Nanobody replacements against YtxJ

The target is the bacillithiol system redox-active protein YtxJ from Bacteroidota, possibly a single domain of it.

Target: MIQINWKELNTEANLPEIIAQSFSGPCLIFKHSTRCSISKTALSRLERTWHQIPQPPTAYYLDLLQNRVASNAVAEQFSVQHESPQVLLIHNGGCSYHASHSQINAADLAEQLQNLLEVKQQLN

Starting nanobody: EVQLVESGGGVVQPGGSLRLSCVASRILFRESIMAWYRQTPGNQRDWLATILPDDTKYYADSVKGRFTVSRDNAKNTVYLQMNSLRPEDTALYYCRDLLSNYWGQGTLVTVSS

The site comprises a largely hydrophobic helical patch (P16, I19, A20, F23 and S24), helical Q77, and loop residues N92 and G93. Nanobody residues are numbered sequentially, not by an antibody scheme. All structures and binding changes here are computed, not measured. Each variant is made from, and compared with, the best design so far.

What does Y58S do? The binder's Y58, in CDR2, packs against target F23 and hydrogen-bonds to S24.

Prediction: The replacement is expected to hurt greatly, and no reliable pose emerges. Serine keeps a hydroxyl but probably lacks the reach and surface for either contact.

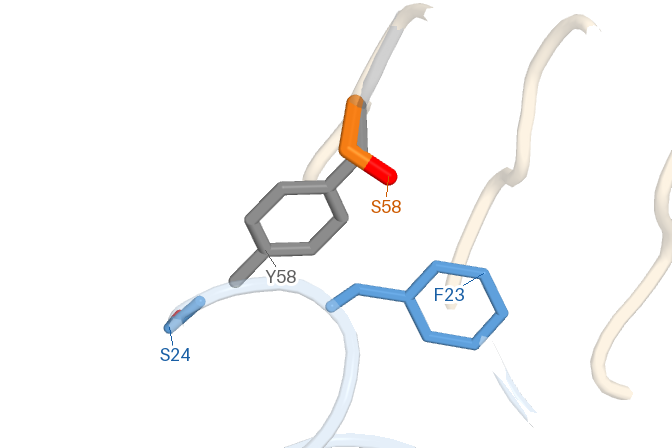
Y58S overlaid on the earlier pose near F23 and S24, with the old side chain gray, the new one orange and target residues blue. Dashes in these pictures mark polar contacts in a single prediction; the text follows the consensus of the predictions, so the two can differ.

What about L98N? In CDR3, L98 lies against target I19 and F23, while its backbone hydrogen-bonds to Q77.

Prediction: Binding is predicted to be severely impaired, with no settled placement. Asparagine is near leucine in size, but its polar amide likely suits these hydrophobic neighbors poorly.

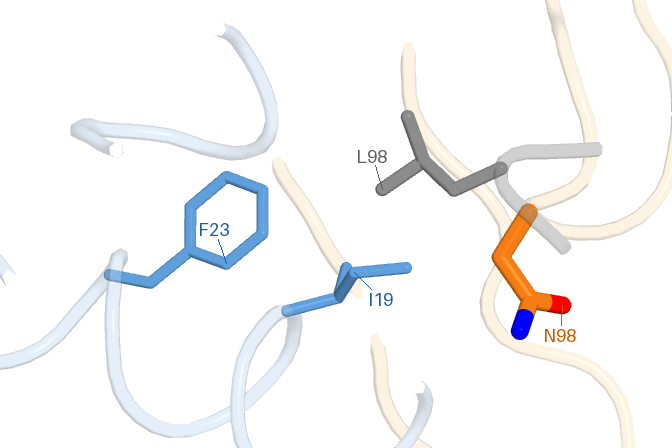
L98N overlaid on the earlier pose, beside I19 and F23.

How does Y58D fare, putting an acid where tyrosine meets target F23 and S24?

Prediction: The variant is far less likely to bind, by the model, and its position is uncertain. Aspartate, like serine, is short and ringless, which suggests that lost packing matters.

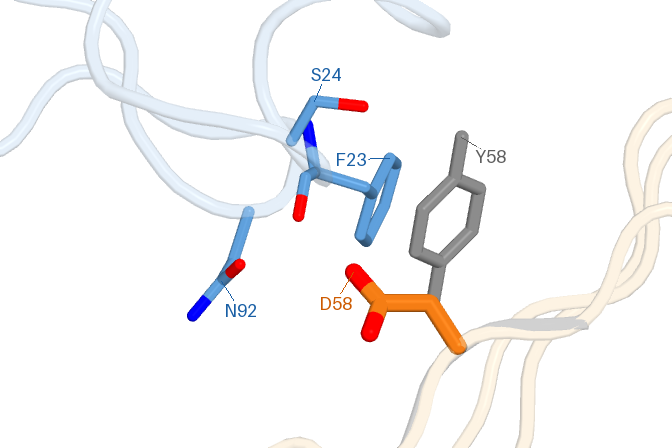
Y58D overlaid on the earlier pose, with F23, S24 and N92.

What follows from P53A with D55G? Neither CDR2 residue touches the target consistently.

Prediction: The pair is expected to help, and both replacements are carried forward. Neither new residue makes a steady contact either, so contacts do not explain the gain. The loop may settle more easily, but neither replacement can be credited individually.

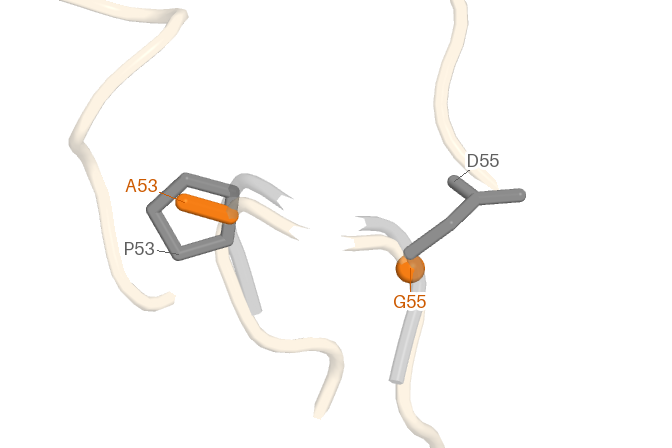
P53A and D55G, with no target residue close enough to draw.

How do T50Q and L99I fare together? T50 in CDR2 rests on target F23, and L99 in CDR3 on P16.

Prediction: They are predicted to impair binding sharply, leaving no dependable pose. Glutamine's length or isoleucine's earlier branch could disturb the fit.

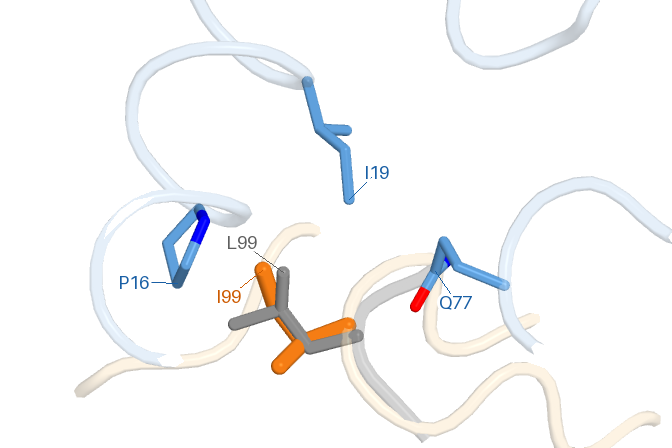
L99I overlaid on the earlier pose, near P16, I19 and Q77.

What if L98A trims the side chain lying against target I19 and F23?

Prediction: This is expected to hurt. A98 keeps the backbone hydrogen bond to Q77 but loses both packing contacts. Elsewhere, binder L99 reaches I19, R96 hydrogen-bonds to the G93 backbone, and Y58 trades its hydrogen bond to S24 for packing. These shifts apparently cannot make up for leucine's hydrophobic bulk.

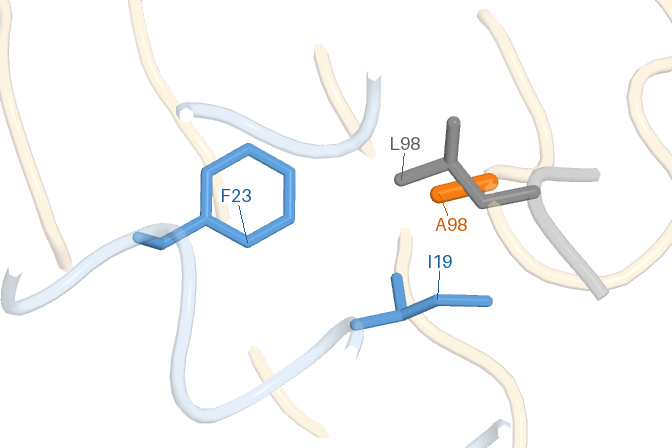
L98A beside I19 and F23.

What does L99Y do at the contact with target P16?

Prediction: The variant is much less likely to bind, by the model, which cannot place it reliably. Aromatic rings often pack well on proline, but tyrosine may be too long or polar here.

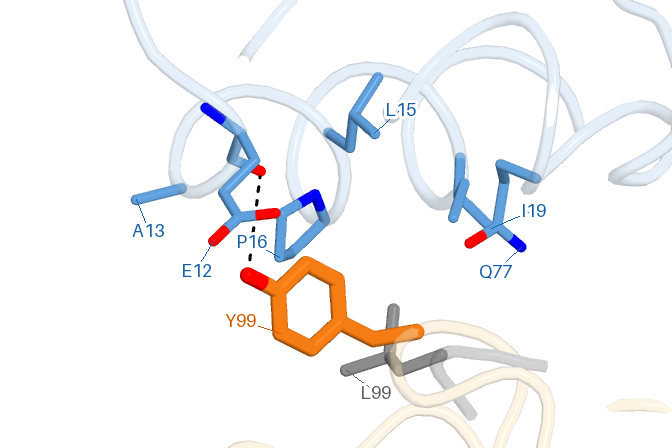
L99Y with E12, A13, L15, P16, I19 and Q77.

What about L99F with N101T? L99 touches target P16, and N101 in CDR3 hydrogen-bonds to both the backbone and side chain of Q77.

Prediction: A large loss of binding is predicted, with no convincing pose. A ring at 99 may fit poorly even without a hydroxyl, or threonine may fail to reproduce the amide's bonds.

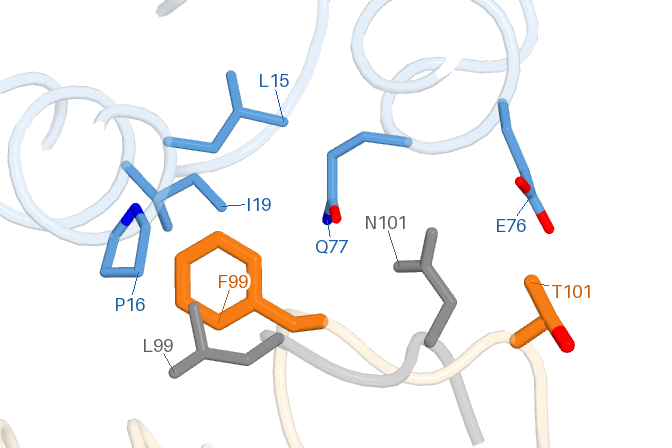
L99F and N101T overlaid on the earlier pose, near L15, P16, I19, E76 and Q77.

How does Y58H with N101Y fare? Y58 engages target F23 and S24, while N101 bonds to Q77.

Prediction: The combination is expected to hurt badly. H58 still packs on F23, and Y101 lies against E76 and Q77, but the hydrogen bonds from both positions disappear. Packing seems a poor substitute for them, though each replacement's share is unknown.

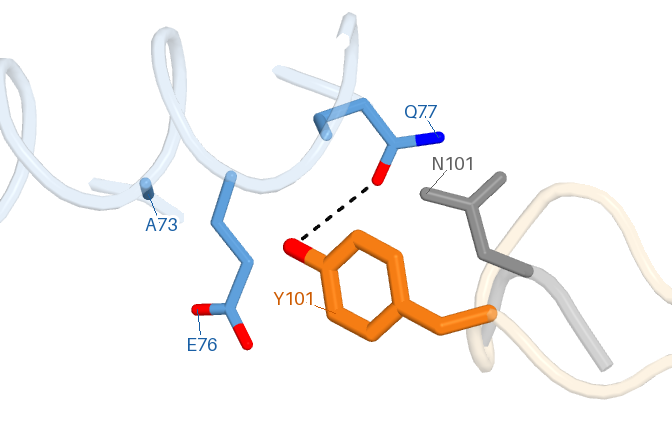
N101Y beside A73, E76 and Q77.

What happens with L52Y and N101H? L52 in CDR2 covers target A20, and N101 pairs with Q77.

Prediction: By the model, binding becomes far less likely and the arrangement unclear. Tyrosine could crowd A20, or histidine could present its polar atoms at unsuitable angles.

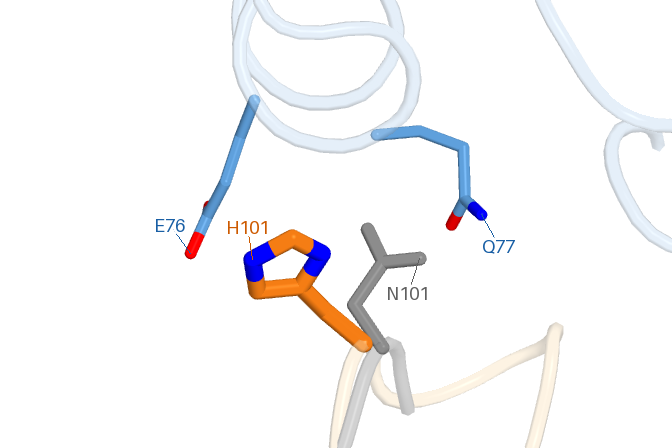
N101H overlaid on the earlier pose, beside E76 and Q77.

What do L98K and L99D do? The two leucines span target P16, I19 and F23.

Prediction: They are predicted to weaken binding greatly, and no firm pose is found. Burying charges against this nonpolar patch probably costs favorable interactions with water.

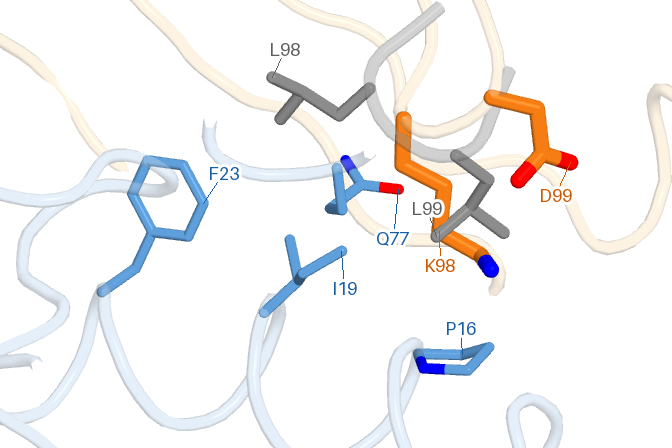
L98K and L99D overlaid on the earlier pose, near P16, I19, F23 and Q77.

How about L52I with L98W? L52 meets target A20, while L98 meets I19 and F23.

Prediction: This pair is expected to hurt severely, with no trustworthy placement. Both remain hydrophobic, so shape is the likelier problem, whether tryptophan's bulk or isoleucine's branching.

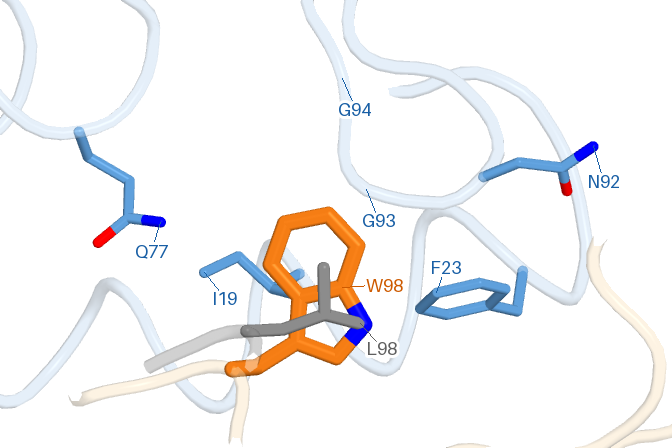
L98W with I19, F23, Q77, N92, G93 and G94.

What comes of Y58S with L99M, changing the residue at target F23 and S24 and the one at P16?

Prediction: Modelled binding drops steeply, and the pose is unresolved. Y58S had a similar effect alone, so this says little about methionine at 99.

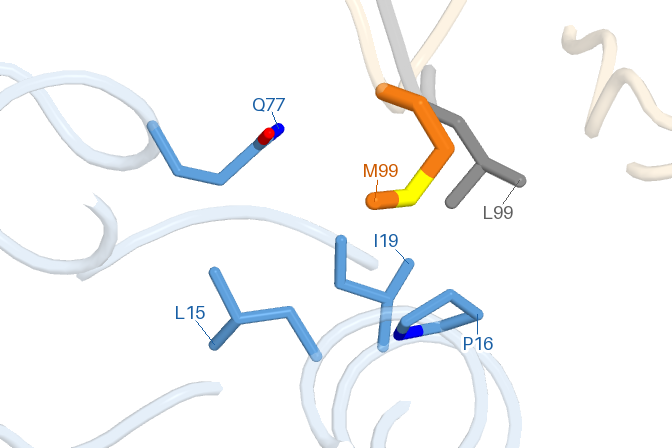
L99M near L15, P16, I19 and Q77.

What does I33F do? In CDR1, I33 packs against target I19 and A20.

Prediction: It is predicted to improve binding, and it joins P53A and D55G in the best design so far. F33 keeps both contacts and adds P16. Its broad ring probably covers more of the hydrophobic helix face without displacing neighboring residues.

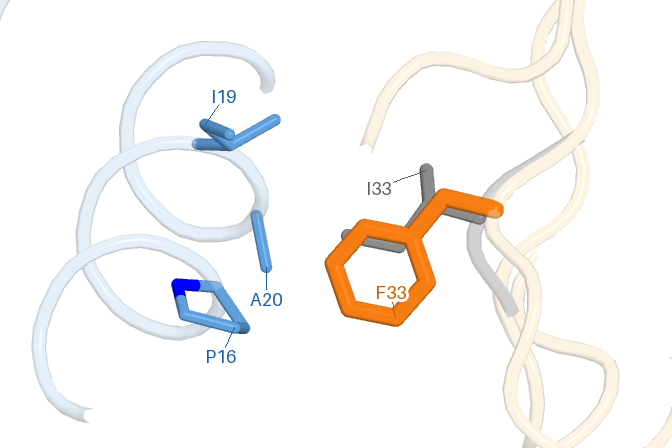
I33F with P16, I19 and A20.

How do L98R and L99R fare in place of the leucines on target P16, I19 and F23?

Prediction: The variant is far less likely to bind, by the model, and lacks a reliable pose. As with the earlier charged pair, the patch probably offers little to compensate for burying charge.

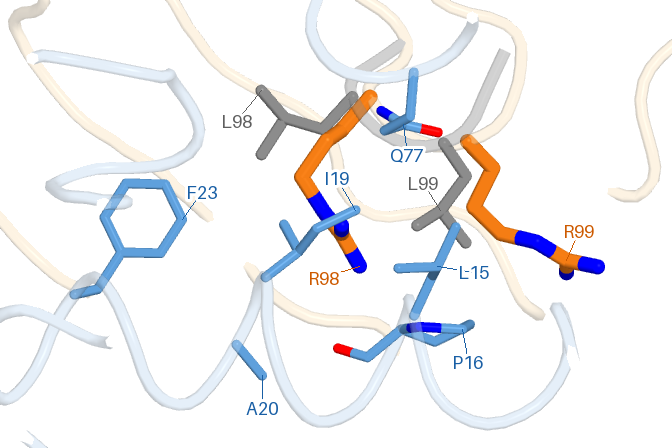
L98R and L99R overlaid on the earlier pose, with L15, P16, I19, A20, F23 and Q77.

What about R96Y with N101L? R96 in CDR3 only grazes target G93, while N101 hydrogen-bonds to Q77.

Prediction: Together they are expected to hurt greatly, leaving the placement in doubt. Leucine's side chain cannot form asparagine's hydrogen bonds, though the change at 96 may also contribute.

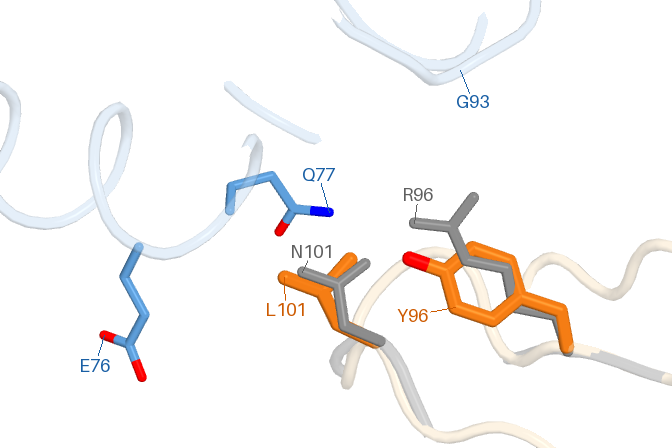
N101L and R96Y overlaid on the earlier pose, near E76, Q77 and G93.

What follows from L52F with L99V, at the contacts with target A20 and P16 respectively?

Prediction: Binding is predicted to suffer heavily, with no clear pose. Phenylalanine may be too large at 52, or valine too short at 99.

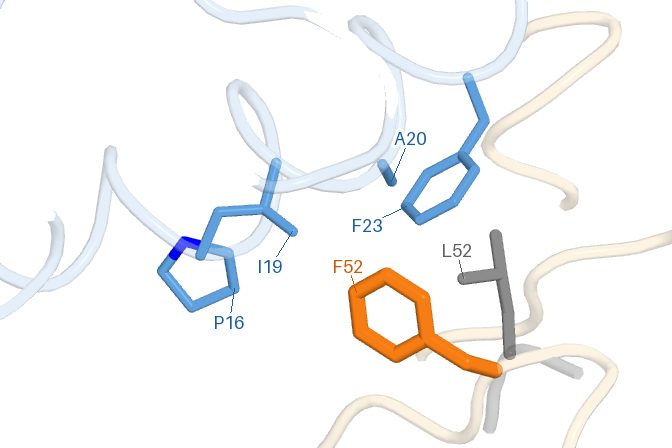
L52F with P16, I19, A20 and F23.

The best design overall carries I33F, P53A and D55G. It is predicted to bind far better than the starting nanobody, with moderate confidence in its interface.

Final nanobody: EVQLVESGGGVVQPGGSLRLSCVASRILFRESFMAWYRQTPGNQRDWLATILADGTKYYADSVKGRFTVSRDNAKNTVYLQMNSLRPEDTALYYCRDLLSNYWGQGTLVTVSS

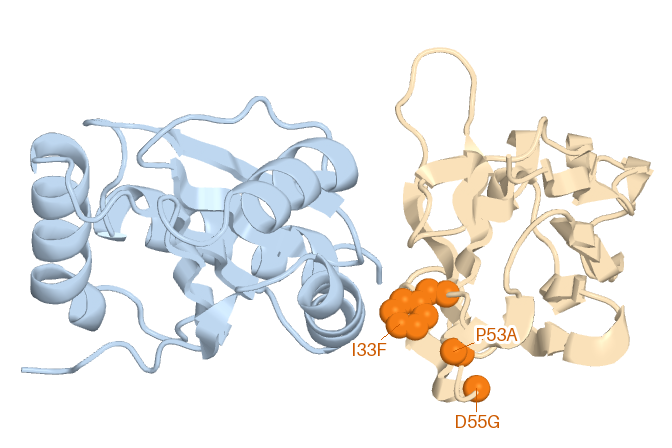
The final complex, with the target pale blue, the binder pale orange and side chains that differ from the start as orange spheres.

Against this target, the predictions favor close-fitting hydrophobic cover over P16, I19, A20 and F23. That means phenylalanine at binder position 33, leucine at 98 and 99, and tyrosine at 58, which also hydrogen-bonds to target S24. Binder L52 on A20, T50 on F23 and N101, with its amide bonded to Q77, appear worth keeping, although they were changed only in pairs. Framework W47 packs on target F23 and N92, and in the final design D61 touches K120; neither was varied. Away from the contacts, alanine at 53 and glycine at 55 are favored together.

The predictions argue against short polar side chains at 58, a small or polar residue at 98, charges at both 98 and 99, and probably the loss of hydrogen bonding at 101. Extra bulk suits only certain positions: a ring is expected to help at 33, whereas every variant placing one at 52, 98 or 99 is predicted to bind far worse, with only L99Y tested alone.